Designing a minibinder against a Lactococcus lactis flavodoxin domain

The target is a flavodoxin domain-containing protein from Lactococcus lactis, possibly represented here by a single domain. Its binding site spans helix, strand and loop residues.

Target sequence: MRTLIAYAGKTGNTAKCARKLAIHLNQVTLVDLNAEVVNPKDFDAVIVASPVYSHKFERSVGSFLKKYQEILQTKPFAAFVTMVEYDSFTKVIKKEIAEPLRKKAVAIANFGGEVNNSTPFN

Starting minibinder, 66 residues: MTDYEKIAEEMKKYIEEGKKKGLTPEQIYEKYKDKFEKIGKKYGIENVKSKKWKIFVSIQIIKYGL

In silico complex, binder last:
Amino acid sequence: MRTLIAYAGKTGNTAKCARKLAIHLNQVTLVDLNAEVVNPKDFDAVIVASPVYSHKFERSVGSFLKKYQEILQTKPFAAFVTMVEYDSFTKVIKKEIAEPLRKKAVAIANFGGEVNNSTPFN
Amino acid sequence: MTDYEKIAEEMKKYIEEGKKKGLTPEQIYEKYKDKFEKIGKKYGIENVKSKKWKIFVSIQIIKYGL
């Protein structure tokens, strides 16, 4: 069973977190959406990840979500962001991920900023 | 708090315990996976062997181990 982790941010905290997650999960294909094209149809599960600047996902991640919303709704789906502005997390997720995907997602998480604290999500 | 948020909160203490002991994410998963599965079942997760469950657990391990 193959999992796609589609992320943006060549050298950022998002890429670092995506690589950590990929090692743990096995059978993962990592794709930087700023560098490569990928069709989620070819995968059994999909995880998307983005840094958040100015309350928005990276454009490539936002475009990926819009383009493939119907396919993503048919598969196990999860998302994470790396953002320091924790109070805005829910608002950004509601804006950037359509409600059908949000409701079915197995997890949507904020992994926090570069400083890597273990502050609980609450 | 949703059932998934409750599951994550109960898992957090085990994940933080493992991190304090210097365990890697893979070691945390192997050490505590039976406890995580028991927590999942407590809150109504039907299949704790599924890809969905593994993805959920893995995200929590990375989140609280950062």
């Amino acid at each position: 069973m193959r999992t796609l982790i589609a992320y943006a941010g060549k050298t950022g905290n998002t890429a670092k977190c995506a690589r950590k997650l990929a090692i743990h999960l096995n059978q993962v294909t990592l794709v930087d959406l700023n560098a490569e094209v990928v069709n989620p149809k070819d995968f059994d599960a999909v995880i998307v990840a983005s840094p958040v600047y100015s309350h928005k996902f990276e454009r490539s991640v936002g475009s990926f979500l819009k383009k493939y919303q119907e396919i993503l709704q048919t598969k196990p789906f999860a998302a994470f962001v790396t953002m320091v502005e924790y109070d805005s997390f829910t608002k950004v997720i509601k804006k950037e991920i359509a409600e059908p995907l949000r409701k079915k997602a197995v997890a949507i998480a904020n992994f926090g900023g570069e400083v890597n604290n273990s502050t609980p999500f609450n | 708090m949703t059932d998934y948020e409750k599951i994550a909160e109960e898992m957090k203490k085990y994940i933080e315990e493992g991190k304090k002991k210097g365990l890697t994410p893979e070691q945390i998963y192997e050490k505590y996976k039976d406890k995580f599965e028991k927590i999942g079942k407590k809150y109504g997760i039907e299949n704790v062997k599924s890809k969905k469950w593994k993805i959920f657990v893995s995200i929590q391990i990375i989140k609280y181990g950062l």

The site includes target Cys17, Lys20, Leu21, His24 and Leu25 in a helical stretch, Thr3, Ile47 and Ala107 in strands, and Val106 and Phe111 in loops. The binder meets it mainly through helix 3. Every structure and binding outcome described here is computed, not measured. Each design is made from the running best, initially the starting minibinder, and compared with it.

Problem: What does K19R, in binder helix 1, do?

Solution: Predicted binding is essentially unchanged. Neither lysine nor arginine keeps a steady contact with the target, and the positive charge is preserved. The swap is not kept.

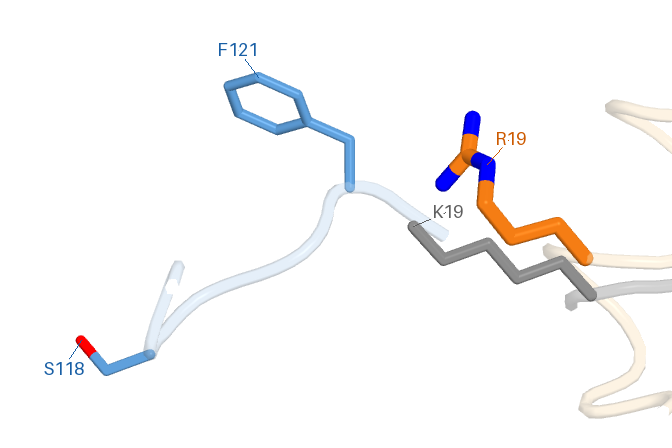
K19R with target Ser118 and Phe121, showing the old side chain in gray, the new one in orange and target residues in blue. These views use one predicted model apiece and draw its polar contacts as dashes; the text counts only contacts that most of the models share.

Problem: How does P25A, in binder helix 2, fare?

Solution: Predicted binding stays about the same. Proline grazes target His24, whereas alanine rests against target Phe121. That small contact brings no evident benefit, and proline stays.

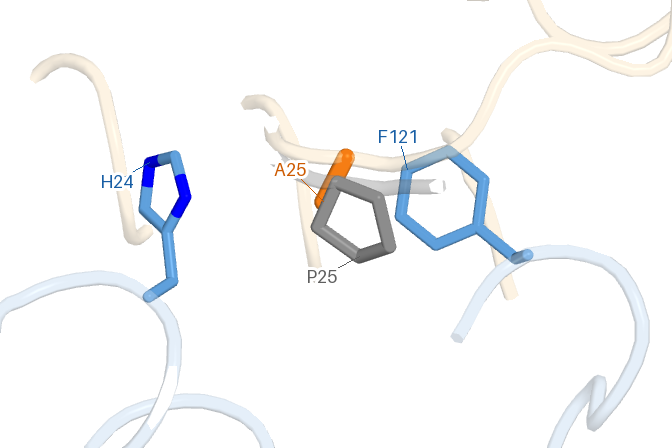
P25A with target His24 and Phe121.

Problem: What follows from Y4K, in binder helix 1?

Solution: The design is predicted to bind much more tightly and becomes the running best. Tyrosine only brushes target Val106, while lysine hydrogen-bonds to the backbone of target Ala105 and Val106. Its flexible chain probably lets the amino group reach carbonyl oxygens that the rigid ring cannot.

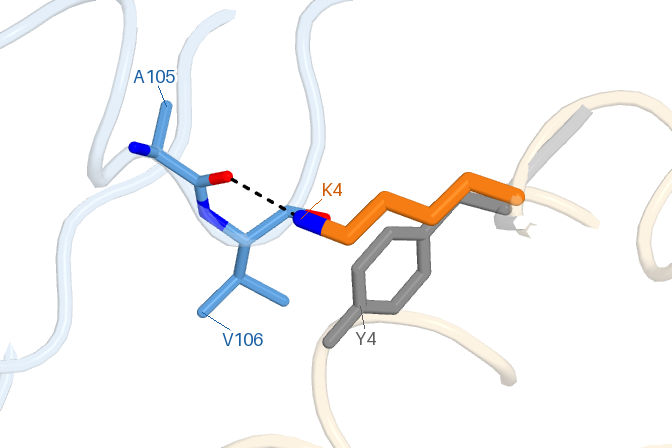
Y4K with target Ala105 and Val106.

Problem: What is the effect of I62A, in binder helix 3?

Solution: Predicted binding is reduced, so isoleucine stays. It lies against target Lys20, Leu21 and Phe111, of which alanine reaches only Phe111. Binder Ile59 also loses target Leu21. The lost nonpolar packing apparently outweighs a new contact between binder Lys54 and target Leu25.

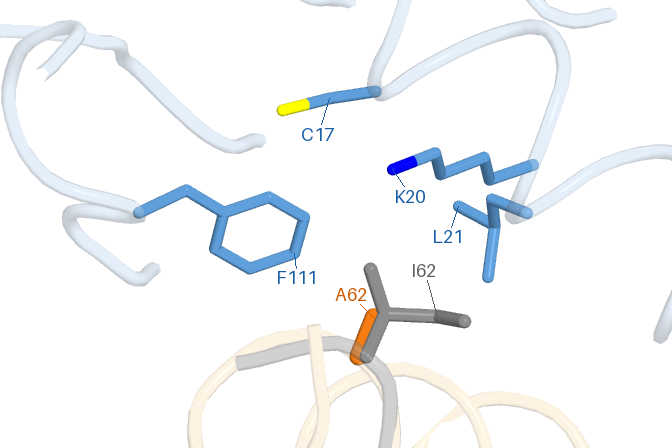
I62A with target Cys17, Lys20, Leu21 and Phe111.

Problem: What happens with K4Y in binder helix 1 and K54S in helix 3 together?

Solution: Predicted binding is greatly reduced, and neither swap is kept. Tyrosine gives up the backbone hydrogen bonds to target Ala105 and Val106. Binder Lys54 only skims target His24 and Leu25, and serine skims just Leu25. Since Y4K alone has a large effect, reversing it probably explains much of the loss.

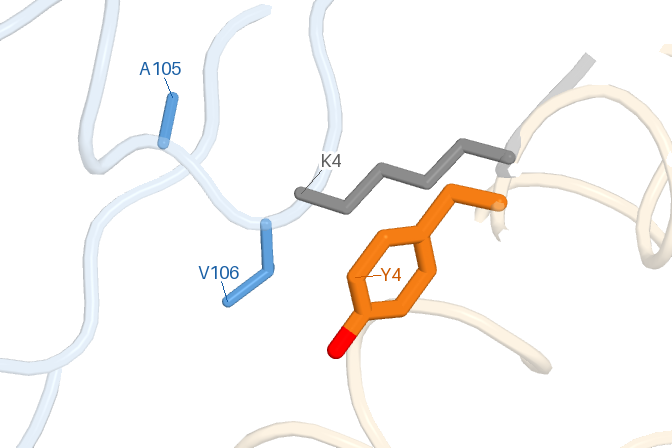
K4Y with target Ala105 and Val106.

Problem: How do I45V, in a binder loop, and K51I, in helix 3, fare together?

Solution: This design is predicted to bind more weakly and is set aside. Valine meets target Phe121, where binder Ile45 has no lasting contact. Binder Lys51 touches target Met1 and Ala45 and hydrogen-bonds to Thr3; isoleucine touches target Met1 and Pro76 but cannot make that bond. The pose also shifts, adding contacts with target His24 and Leu25. The missing bond may matter, but neither swap is isolated.

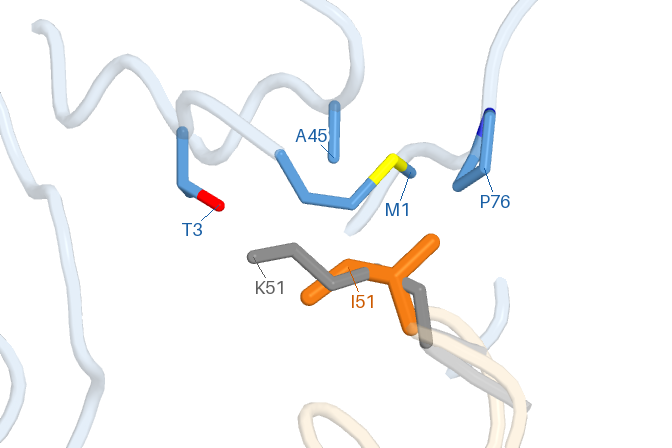
K51I with target Met1, Thr3, Ala45 and Pro76.

Problem: What does K63Y, in binder helix 3, do?

Solution: Predicted binding falls sharply, so lysine stays. It rests on target Phe111, whereas tyrosine finds no steady partner. The binder shifts, separating its Ile62 from target Leu21 and its Leu66 from target Cys17. The ring may fit poorly in the original arrangement.

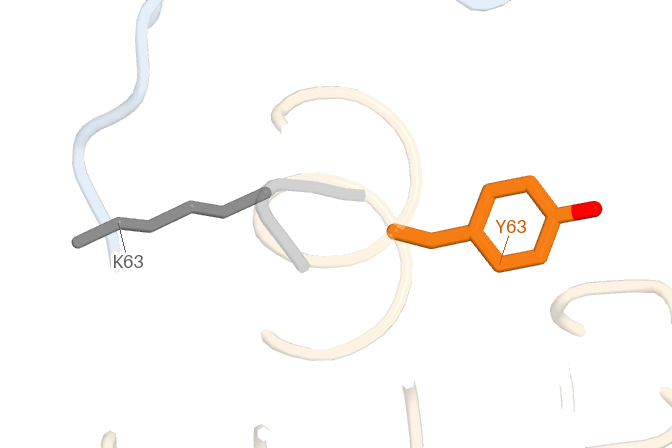
K63Y, with the old binder laid onto the new pose and no target residue close enough to draw.

Problem: What comes of I55K, in binder helix 3?

Solution: Much weaker binding is predicted, and the swap is dropped. Isoleucine contacts target Val106. With lysine the binder adopts a different pose, placing that side chain against target Cys17 and Phe111, near the like charge of target Lys20. The original nonpolar setting probably cannot accommodate a charge.

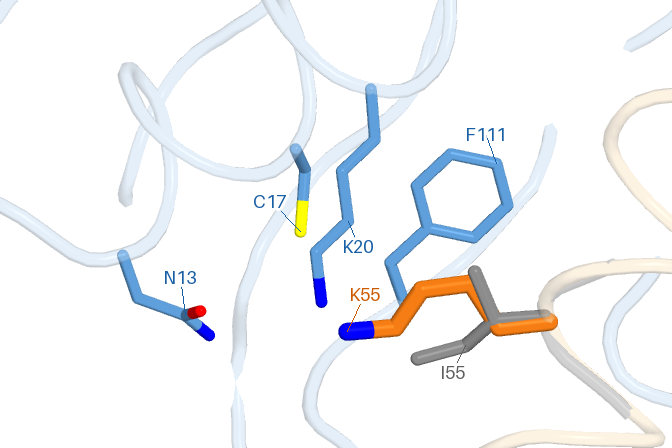
I55K with target Asn13, Cys17, Lys20 and Phe111, the old binder laid onto the new pose.

Problem: What results from pairing E26S in binder helix 2 with I62V in helix 3?

Solution: Predicted binding is about the same, and neither swap is carried forward. Serine hydrogen-bonds to target His24, which glutamate only grazes, while binder Ser58 loses its packing against that histidine. Valine retains isoleucine's target partners, Lys20, Leu21 and Phe111. The swaps may be individually neutral or may offset each other.

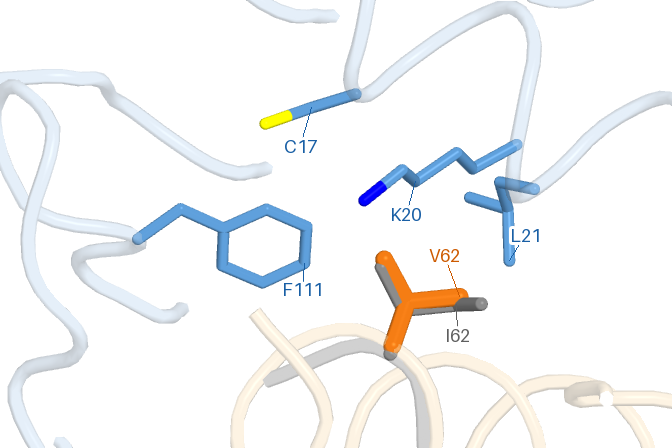
I62V with target Cys17, Lys20, Leu21 and Phe111.

Problem: How does F56H, in binder helix 3, fare?

Solution: Predicted binding is reduced, and the running best stands. Phenylalanine presses against target Val106. Histidine instead hydrogen-bonds to that residue's backbone, while binder Lys4 loses its own bond there. The design seems to sacrifice nonpolar contact merely to exchange donors.

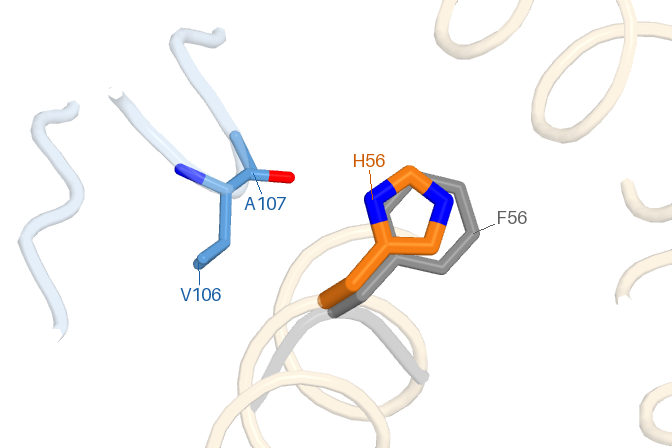
F56H with target Val106 and Ala107.

Problem: What about F56Y at the same position?

Solution: The design is predicted to bind more weakly, so phenylalanine stays. Tyrosine keeps target Val106 and adds Ala107, so the contacts do not explain the loss. Both replacements are more polar than phenylalanine, which may be unwelcome here.

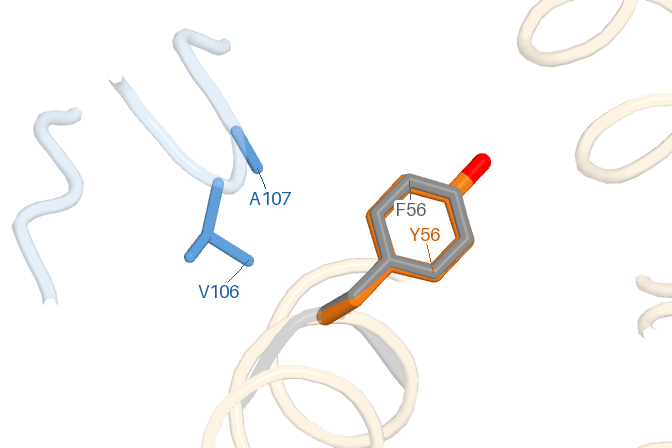
F56Y with target Val106 and Ala107.

Problem: What is the effect of K63S, in binder helix 3?

Solution: Predicted binding is greatly reduced, and serine is not kept. Both side chains touch target Phe111, leaving no clear explanation in the contacts. Lysine's length or charge may matter.

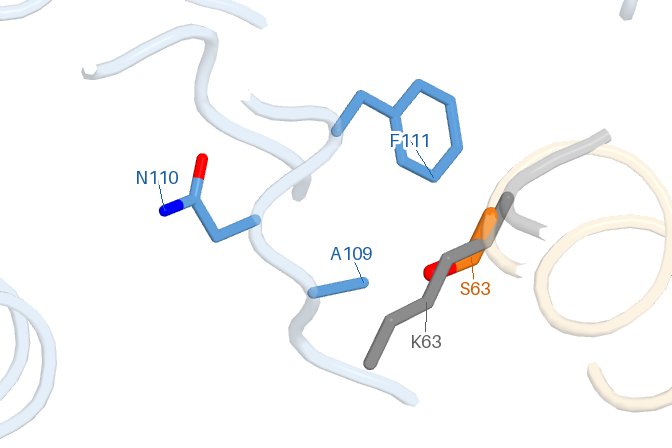
K63S with target Ala109, Asn110 and Phe111.

Problem: What follows from S58A, in binder helix 3?

Solution: Predicted binding is effectively unchanged, and serine stays. Alanine loses the hydrogen bond to target His24 but still nestles against His24 and Leu25, suggesting that the bond is dispensable.

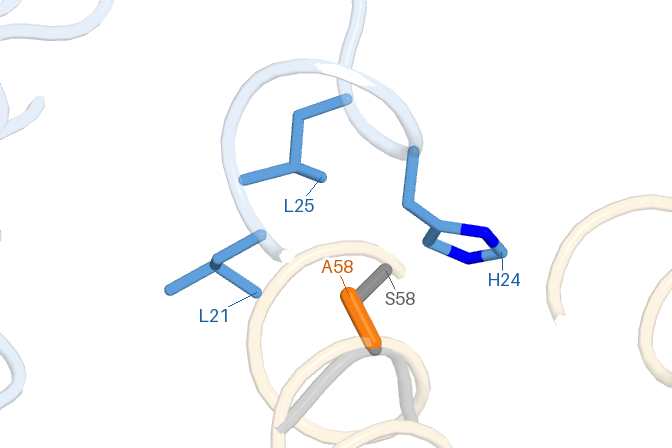
S58A with target Leu21, His24 and Leu25.

Problem: What about S58V at the same position?

Solution: The design is predicted to bind far more weakly and is discarded. Valine contacts target Leu21 and His24 instead of His24 and Leu25, without serine's hydrogen bond. Binder Glu26 and Lys54 gain contacts, but binder Tyr29 loses target His24 and binder Leu66 loses target Cys17. Since alanine is tolerated, branched bulk is a likelier cause than the missing bond.

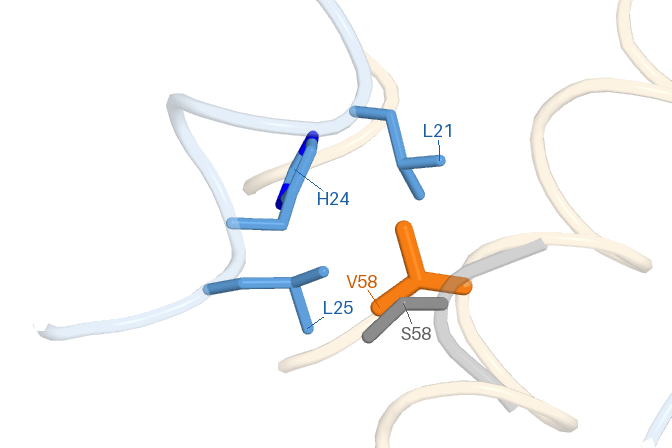
S58V with target Leu21, His24 and Leu25.

Problem: How does K63I, in binder helix 3, fare?

Solution: Predicted binding drops steeply, so lysine remains. Isoleucine keeps target Phe111 and adds Ala109, Gly113 and Val115. Binder Lys4 and Phe56 gain target Phe121, while binder Leu66 loses target Cys17. Broader contact is evidently not enough. Tyrosine, serine and isoleucine all remove a flexible, positively charged side chain, which may be their shared drawback.

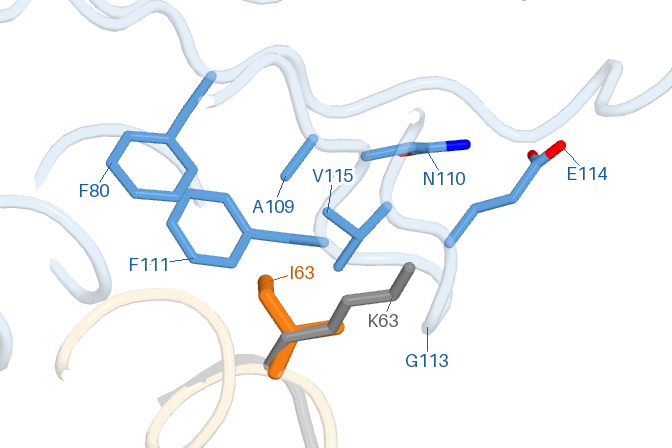
K63I with target residues including Ala109, Phe111, Gly113 and Val115.

Problem: What does I62F, in binder helix 3, do?

Solution: Predicted binding is improved, and Phe62 joins Lys4 in the running best. The ring keeps target Lys20, Leu21 and Phe111 and also reaches His24. Binder Lys54 gains target Leu25 and binder Lys63 gains target Ala109, although packing is lost between binder Lys51 and target Met1, and between binder Ser58 and target His24 and Leu25. Taken with alanine and valine, this suggests that covering more of this patch helps.

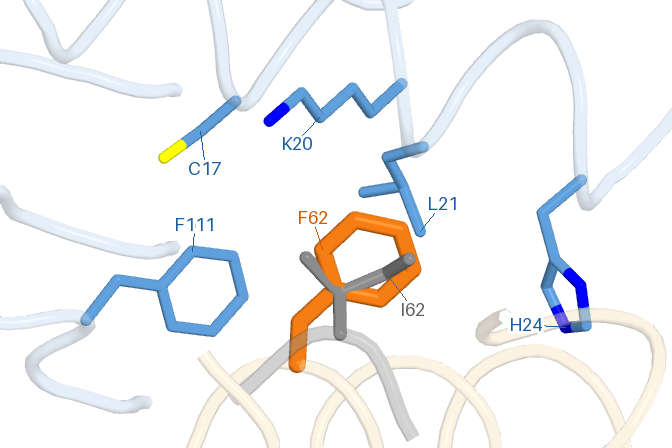
I62F with target Cys17, Lys20, Leu21, His24 and Phe111.

Problem: What happens with E26T in binder helix 2 and K51R in helix 3 together?

Solution: The design is predicted to bind more tightly, and both swaps enter the running best. Binder Glu26 by now hydrogen-bonds to target His24, and threonine does likewise. Binder Lys51 forms a salt bridge with target Asp44; arginine instead lies against target Met1 and Leu25 and hydrogen-bonds to Thr3 and the backbone of Leu25, Asn26 and Gln27. Binder Lys52 loses target Pro76. Arginine's broad, donor-rich tip plausibly suits this site, but the two swaps' contributions cannot be separated.

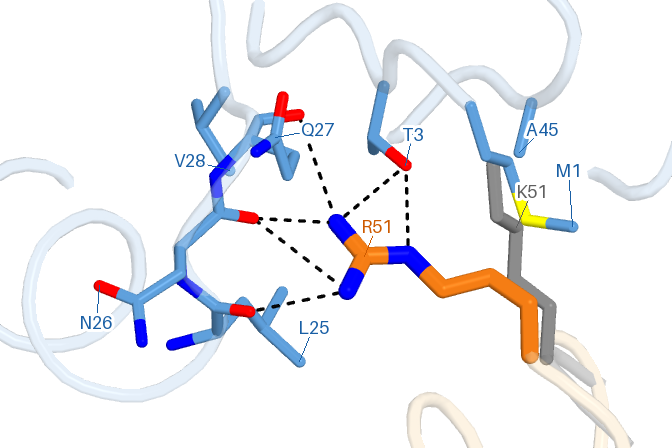
K51R with target residues including Met1, Thr3, Leu25, Asn26 and Gln27.

Problem: What comes of K54M, in binder helix 3?

Solution: Predicted binding is reduced, and lysine stays. Both side chains contact target Leu25, while binder Lys52 regains target Pro76 and binder Ser58 regains target Leu25. These contacts do not account for the decline.

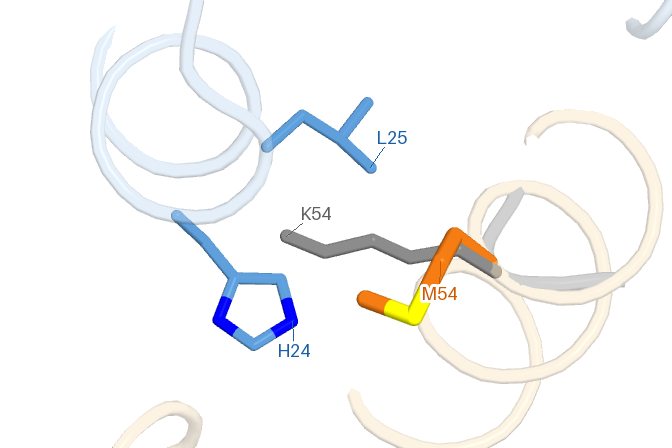
K54M with target His24 and Leu25.

Problem: What is the effect of I55A, in binder helix 3?

Solution: Predicted binding is greatly reduced, and the swap is rejected. Isoleucine sits against target Leu25 and Ile47; with alanine, the binder cannot be placed reliably. Together with I55K, this suggests that a sizeable hydrophobic side chain here anchors the pose.

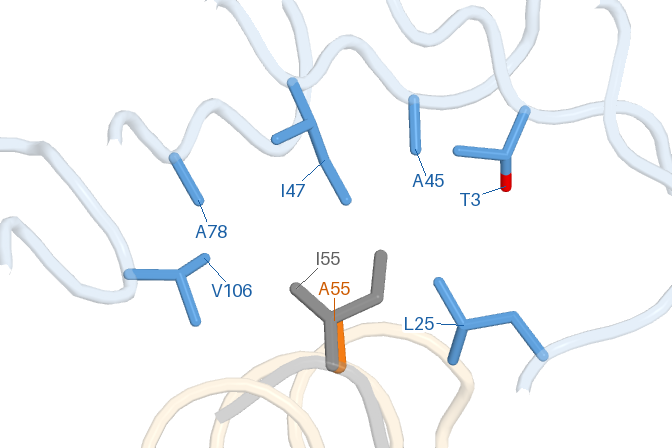
I55A laid onto the earlier design's pose, with target residues including Leu25, Ile47 and Val106.

The overall best design carries Y4K, E26T, K51R and I62F. It is predicted to bind much more tightly than the start, and its interface is modelled with confidence.

Final sequence: MTDKEKIAEEMKKYIEEGKKKGLTPTQIYEKYKDKFEKIGKKYGIENVKSRKWKIFVSIQIFKYGL

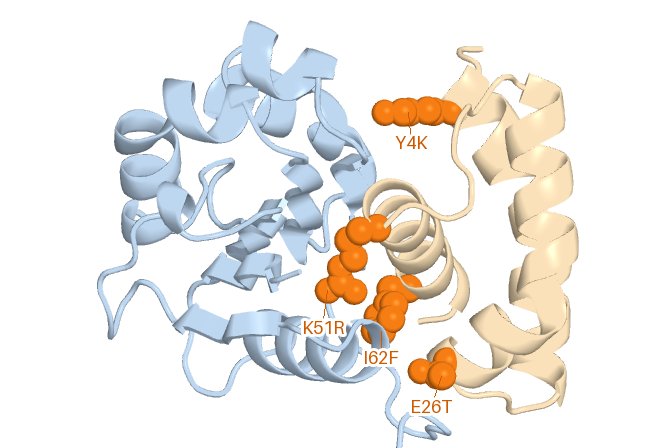
The final complex, with the target pale blue, the binder pale orange and side chains that differ from the start as orange spheres.

The predictions favor a binder helix that lays nonpolar side chains across the site: Ile55 against target Leu25 and Ile47, Phe56 against target Val106, and a large residue such as Phe62 against target Lys20, Leu21, His24 and Phe111. Binder Ile59 and Leu66 also meet target Phe111, though neither is varied. Binder position 58 does best small, as serine or alanine, and lysine is preferred at 54 and especially 63. Around this core, the predictions favor long hydrogen-bond donors that reach the target's backbone: binder Lys4 at target Ala105 and Val106, and probably binder Arg51, tested only alongside Thr26, at target Leu25 through Gln27.

On the binder, the predictions argue against tyrosine at 4, methionine at 54, a charged or tiny residue at 55, a more polar ring at 56, branched bulk at 58, trimming 62 to alanine, and replacing Lys63 with tyrosine, serine or isoleucine.